# Minibinder edits against a DUF4431 domain-containing protein

Target, a DUF4431 domain-containing protein from Acinetobacter: MKKIFISMLMVMPILSHAQNFYYGKPATISGKLIKIKSLHPNQETFGGNQIALALDQQLNVNGEEGLEKTKLIQLADSNMQRYNQYFKKEGKAIDVKCSELFRAETAHHTTKVLCFVDSVKYK

Starting binder: GKITPRKFAIMAISILGRVIQFSKKELRKKASKLLRKVYKAYRENPGTPNIPEYKEMVKELRKIVEKVEDEEVRKTAMKELEKLQKLVDES

Predicted complex (target, then binder):
């Protein structure tokens, strides 16, 4: 009597596709620093230039309302020395580790998806 | 000017958004919590201002703005907060 031991494939690794980005989660993104204009209605108080990353590749970000596709992500940063350097480094290629990706919630947010910067590496 | 629910929400959210953009995680969490309270207050009473509630939220907002580490961010946020305080007090 031959026992054919068919190995159950119930623990097959799920092949991950390239686009596993999520709101509220860390992410590493790459692109070029650019200045963008604030669209805040109070330009006198909150106007001026902001910093975004023009992404090398489209980002697909998952959230409760479905998938958000973007090639432009505004940067938020609690390190003001680093933030001010972004303006001096416009056009530079940069890798950014985001502590999280987050959704625009206020008029300060010019892009649909934002990155809160944890660390950066200029190329 | 007389404060409306829409004007209160816009001004408070603008101040909080500035804090969230440039503050460390602990202060961002406090600012985000108040941000949700502001959205809730507007959603529940979009036509009639709840002046006592707005006064309490301005007190909370001041405590958050005072803790902003960056001087320029703090000064800008405080300047707008004083305008908001005045509008609420005049109503």
């Amino acid at each position: 009597m031959k026992k054919i031991f068919i190995s159950m494939l119930m623990v097959m690794p799920i092949l991950s596709h390239a686009q596993n980005f999520y709101y509220g989660k860390p992410a590493t993104i790459s692109g070029k620093l650019i200045k963008i204009k604030s669209l805040h209605p109070n330009q006198e108080t909150f106007g001026g230039n902001q910093i975004a990353l023009a992404l090398d590749q489209q980002l697909n970000v998952n959230g409760e309302e479905g998938l958000e596709k973007t090639k432009l992500i505004q940067l938020a940063d609690s390190n003001m020395q680093r933030y001010n350097q972004y303006f001096k480094k416009e056009g530079k290629a940069i890798d950014v580790k985001c502590s999280e990706l987050f959704r625009a919630e206020t008029a300060h947010h010019t892009t649909k998806v934002l990155c809160f910067v944890d660390s950066v590496k200029y190329k | 000017g007389k404060i409306t629910p829409r004007k209160f929400a816009i001004m408070a959210i603008s101040i909080l958004g500035r804090v969230i953009q440039f503050s460390k995680k602990e202060l961002r969490k406090k600012a985000s919590k108040l941000l949700r309270k502001v959205y809730k207050a507007y959603r529940e009473n979009p036509g009639t201002p709840n002046i006592p509630e707005y006064k309490e939220m301005v007190k909370e907002l001041r405590k958050i703005v005072e803790k902003v580490e960056d001087e320029e961010v703090r000064k800008t946020a405080m300047k707008e907060l004083e305008k908001l305080q005045k509008l609420v007090d005049e109503s």

All structures and outcomes here are computed predictions; none is measured.

1. Problem: Binder P52, in helix 3, has no lasting target contact. Following P52E, how does predicted binding compare with the start? Solution: It is comparable, so the start remains the running best. Glutamate also finds no partner, probably because this position lies away from the interface.

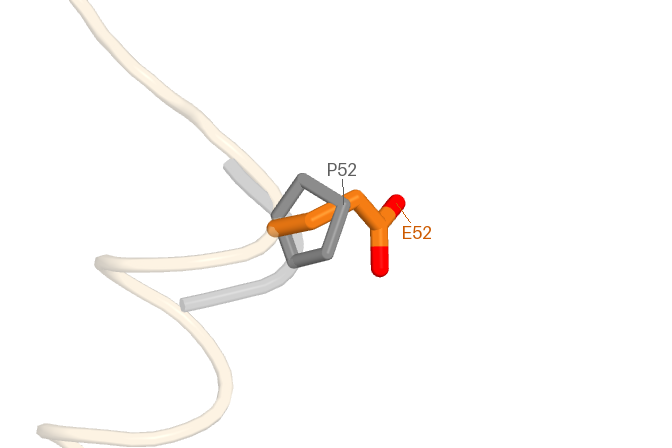
P52E, with the old side chain gray and the new orange; target residues, blue elsewhere, are too distant to appear. These views use one predicted model apiece and draw its polar contacts as dashes; the discussion ignores those that don't recur across predictions.

2. Problem: Binder R18, in helix 1, rests against target F46 and H108, with a backbone hydrogen bond to H108. How is predicted binding affected by R18Y? Solution: Positively, and the edit is carried forward. Tyrosine keeps the same contacts, but its ring likely fits these aromatic neighbours better than flexible, charged arginine.

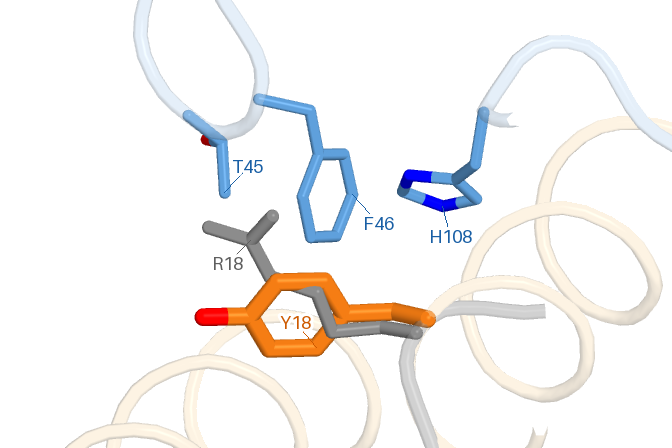
R18Y beside target T45, F46 and H108.

3. Problem: Binder Q21, in helix 1, hydrogen-bonds to target Q50, touches A76 and pairs backbones with D77. Claim: Q21R is predicted to bind better than the running best. Agree or disagree? Solution: Disagree; predicted binding is worse. Arginine keeps the backbone bond but trades target Q50 and A76 for H108 and a hydrogen bond to Y83, while binder T76 leaves target F46. A long, charged chain may fit poorly here.

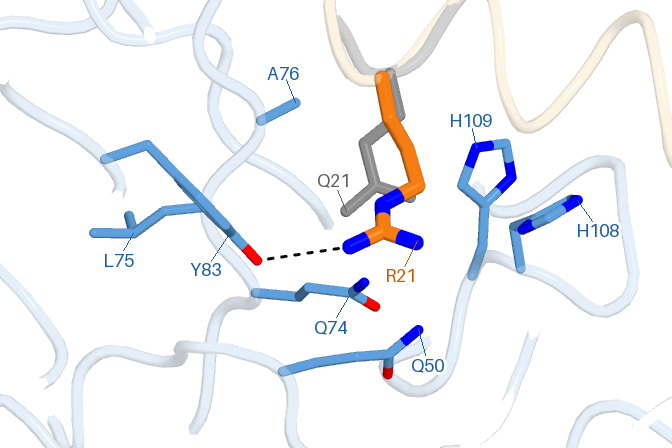
Q21R among target Q50, A76, Y83 and H108.

4. Problem: Binder Y18 lies against target F46 and H108. Classify predicted binding after Y18T as increased, decreased or unchanged. Solution: Decreased. Threonine hydrogen-bonds to target H108 but seems too short to cover the rings that tyrosine reaches.

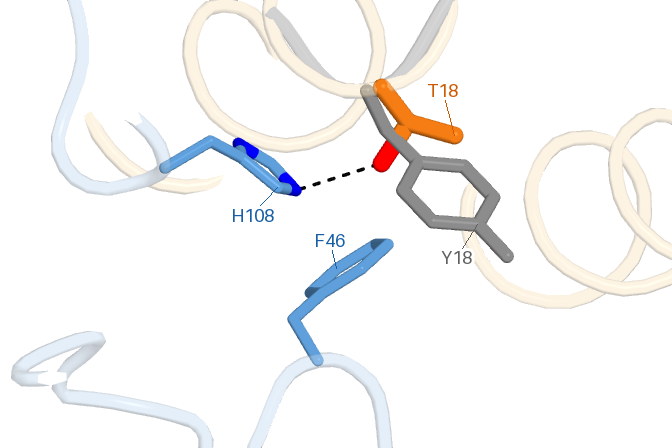
Y18T beside target F46 and H108.

5. Problem: Binder Q21 meets target Q50, A76 and D77. Is the Q21L mutant predicted to be the better binder? Solution: Yes, and it becomes the running best. Leucine retains target A76 and the D77 backbone bond, adding H108 and H109. This nonpolar packing apparently outweighs losing the Q50 bond and binder L35's contacts with target E105 and T106.

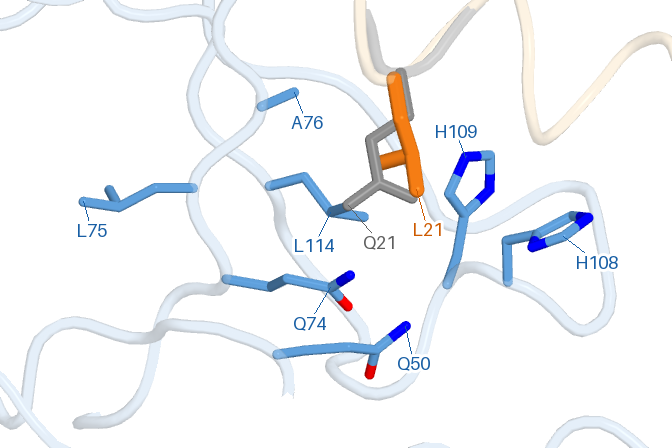
Q21L among target Q50, A76, H108 and H109.

6. Problem: Binder I13, in helix 1, leans on target T106. Following I13Y, how does the mutant compare with the running best? Solution: It is predicted to bind far better, and the edit is kept. Tyrosine still meets T106. Binder G17 gains a backbone hydrogen bond to target H109, and binder I20 and T76 reach target F102 and T45 respectively, though binder L21 leaves target H108. The larger side chain may help seat the whole binder.

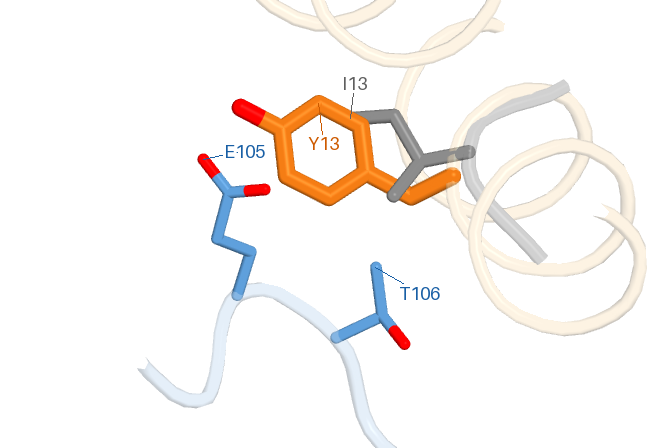
I13Y beside target E105 and T106.

7. Problem: Binder Y39, in helix 2, has no persistent target partner in the running best. How is predicted binding affected by Y39R? Solution: It isn't, really, and the edit is dropped. Arginine likewise makes no lasting contact, suggesting that this position contributes little.

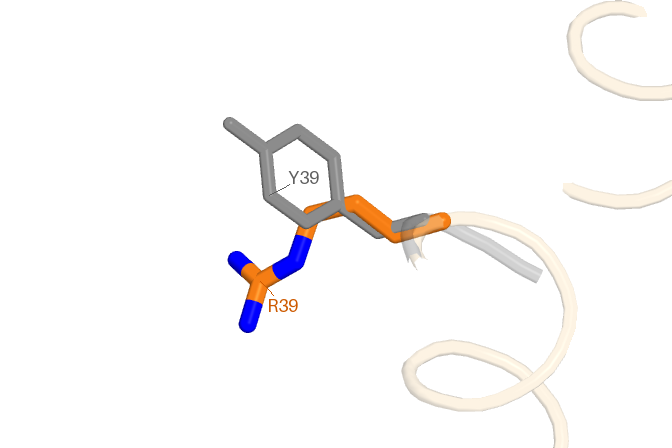
Y39R, with no target residue near enough to draw.

8. Problem: Binder L35, in helix 2, grazes target E105 and T106. Claim: L35H improves predicted binding. Agree or disagree? Solution: Disagree; it is predicted far worse. Histidine only brushes T106, and binder Y13 loses that target residue. Hydrogen bonds from binder S14 to target H108 and binder G17 to target H109 vanish, despite gains elsewhere. A polar ring may disturb how the binder's helices sit.

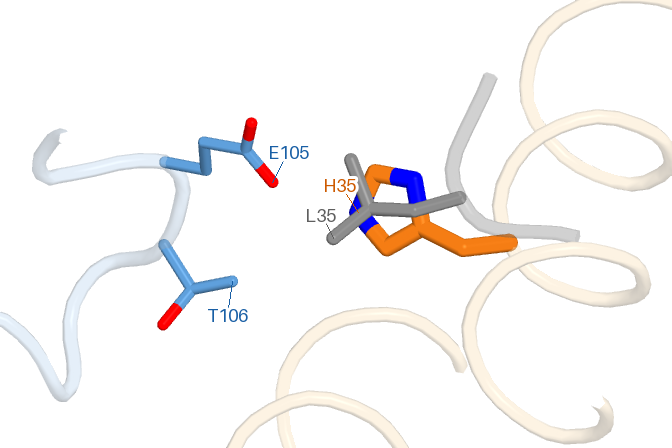
L35H beside target E105 and T106.

9. Problem: Binder L21 nestles against target A76 and H109 and bonds to D77's backbone. Classify predicted binding after L21S as increased, decreased or unchanged. Solution: Decreased. Serine keeps the backbone bond and hydrogen-bonds to target H109, but loses A76. A small polar group apparently cannot replace leucine's bulk.

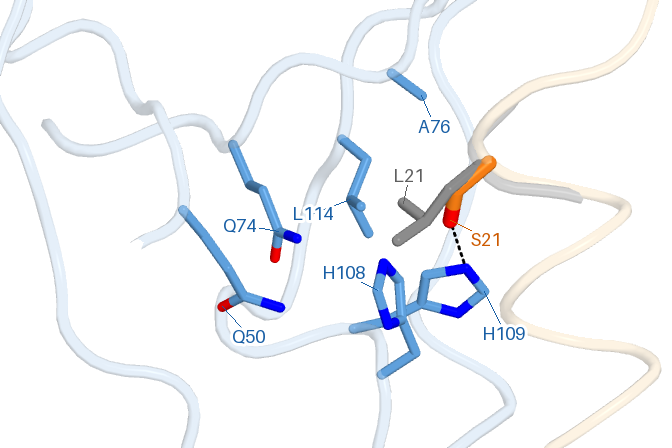
L21S among target A76, H108 and H109.

10. Problem: Binder D70, in a loop, touches target M80. Is the D70M mutant predicted to be the better binder? Solution: No, it is predicted comparable, so aspartate stays. Methionine reaches target S78 and M80, but binder F22 and V73 lose M80, so gains and losses may cancel.

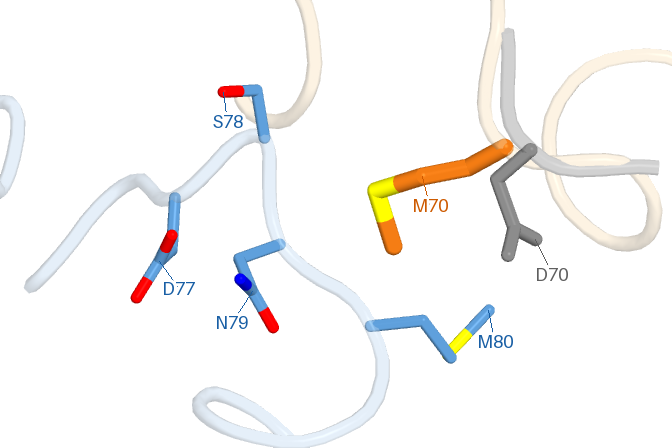
D70M near target S78 and M80.

11. Problem: Binder L21 contacts target A76, D77 and H109. Following L21P, how does the mutant compare with the running best? Solution: It is predicted to bind far worse. These contacts persist, so they do not explain the drop. Proline lacks a backbone NH and probably strains helix 1.

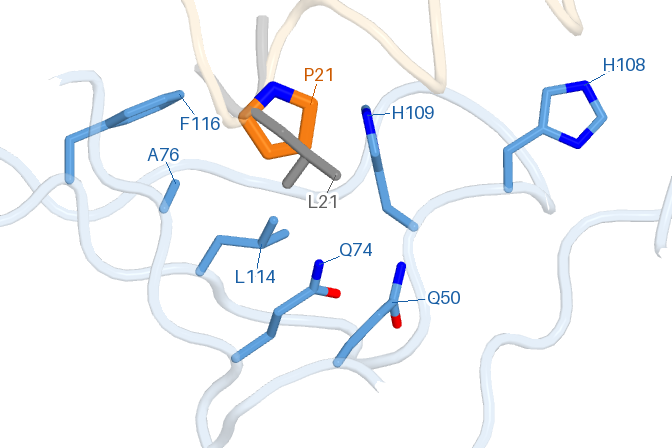
L21P among target A76, H108 and H109.

12. Problem: Binder K24, in a loop, skims target S78. How is predicted binding affected by K24H? Solution: Hardly at all, and lysine stays. Histidine also just brushes S78, and binder I20 gains target F116. The position seems peripheral.

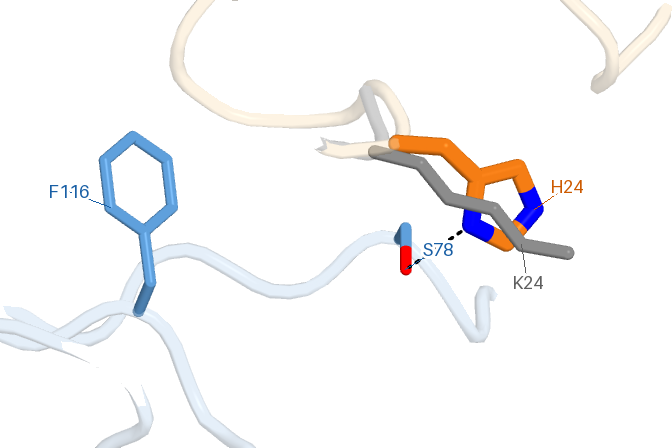
K24H near target S78 and F116.

13. Problem: Binder Y18 covers target F46 and H108. Claim: the Y18H mutant is predicted to bind better. Agree or disagree? Solution: Disagree; predicted binding is far worse. Histidine touches the same rings, yet binder S14, G17 and I20 lose links to target H108, H109 and F102 respectively. The smaller, more polar ring may support helix 1's placement less well.

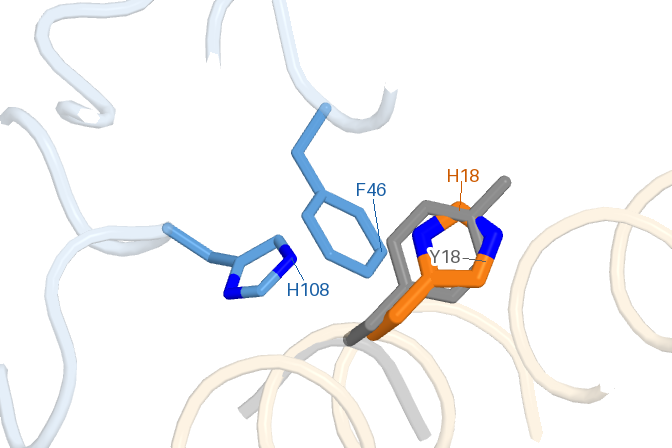
Y18H beside target F46 and H108.

14. Problem: Binder D70 sits against target M80. Classify predicted binding after D70F as increased, decreased or unchanged. Solution: Greatly decreased. Phenylalanine still meets M80, but the same links from binder S14, G17 and I20 disappear. Since flexible methionine is tolerated, the rigid, bulky ring may be shifting the binder.

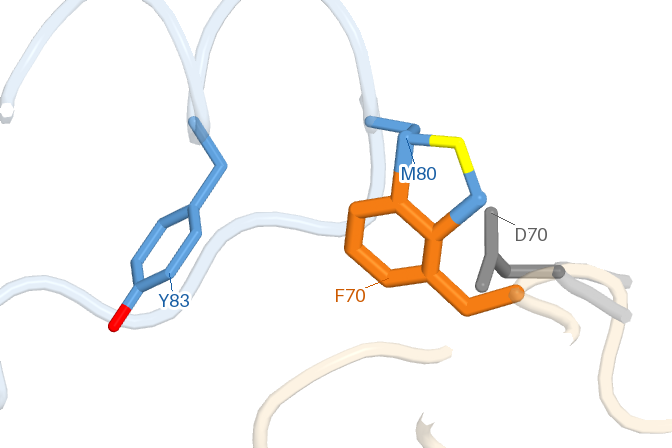
D70F near target M80 and Y83.

15. Problem: Binder F22, in helix 1, presses against target M80 and Y83. Is the F22R mutant predicted to be the better binder? Solution: No, it is predicted far worse. Arginine keeps these partners and hydrogen-bonds to Y83, but binder S14, G17 and I20 again lose links. Charge likely suits this largely nonpolar patch poorly.

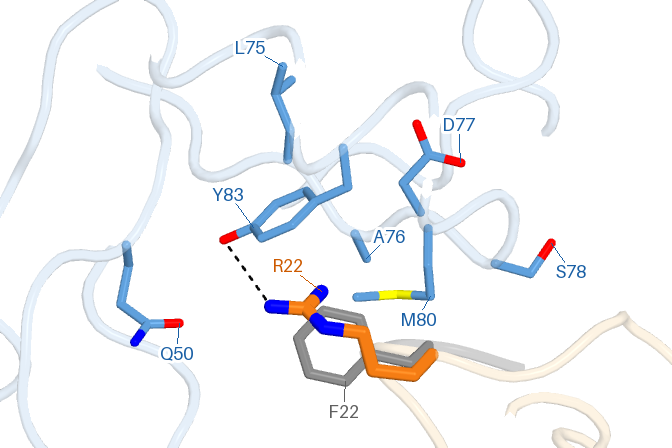
F22R among target D77, M80 and Y83.

16. Problem: Binder Y18 adjoins target F46 and H108. Following Y18R, how does the mutant compare with the running best? Solution: It is predicted to bind far worse. Arginine retains these neighbours, but binder S14 and G17 lose hydrogen bonds to target H108 and H109. Tyrosine appears to matter even with the later edits present.

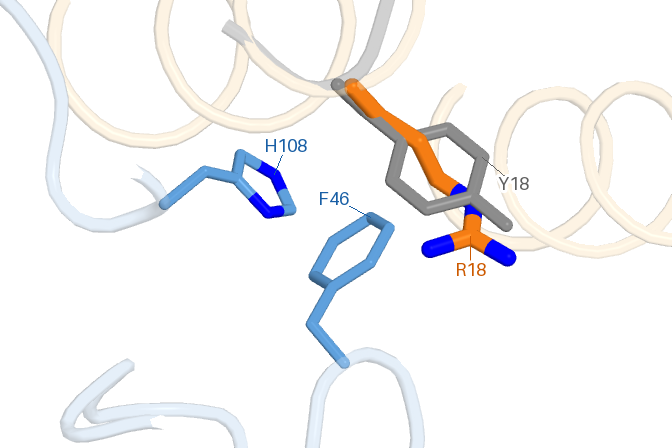
Y18R beside target F46 and H108.

17. Problem: Binder S23, in a loop, lightly contacts target S78 and F116. How is predicted binding affected by S23I? Solution: Negatively. Isoleucine grazes only S78. Some contacts form elsewhere, but binder S14, V73 and T76 lose links to target H108, M80 and T45 respectively. A branched side chain may distort the turn after helix 1.

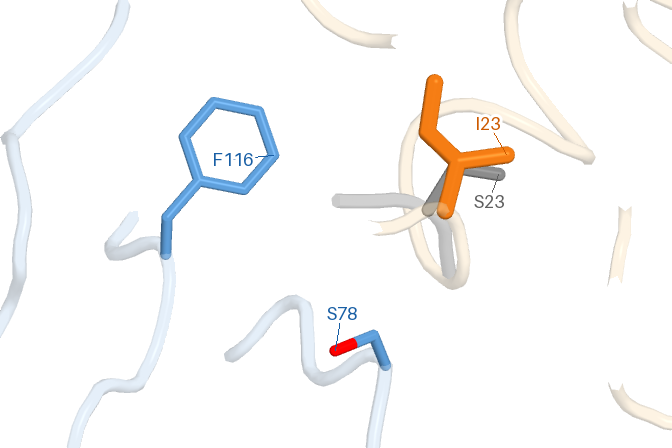
S23I near target S78 and F116.

The overall best, I13Y/R18Y/Q21L, is predicted to bind far better than the start: GKITPRKFAIMAYSILGYVILFSKKELRKKASKLLRKVYKAYRENPGTPNIPEYKEMVKELRKIVEKVEDEEVRKTAMKELEKLQKLVDES

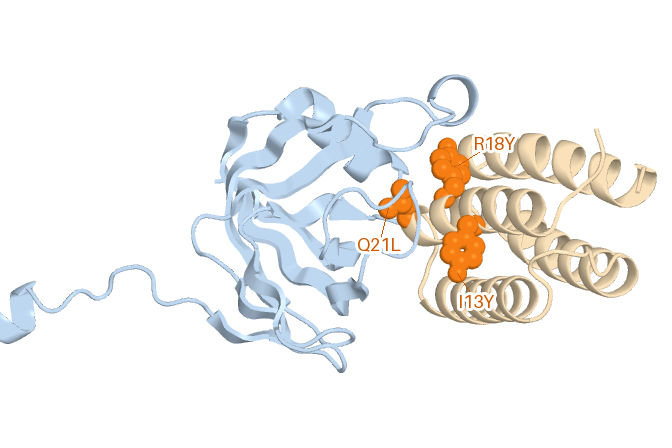
The final complex, with target pale blue, binder pale orange and the I13Y/R18Y/Q21L side chains as orange spheres.

For this target, the predictions favor an interface carried by aromatic and nonpolar side chains on binder helix 1: tyrosine at 13 against target T106, tyrosine at 18 against F46 and H108, leucine at 21 against A76 and H109, and phenylalanine at 22 against M80 and Y83. Hydrogen bonds from binder S14 and G17 to target H108 and H109, and binder I20's contact with target F102, accompany the best design, though these binder positions are never edited.

The predictions disfavor threonine, histidine or arginine at binder position 18; arginine, serine or proline at 21; and arginine at 22, even where a new hydrogen bond forms. Around the edges, K24H, Y39R, P52E and D70M change little, but S23I, L35H and D70F lower predicted binding, so modest target contact does not make a position safe to edit.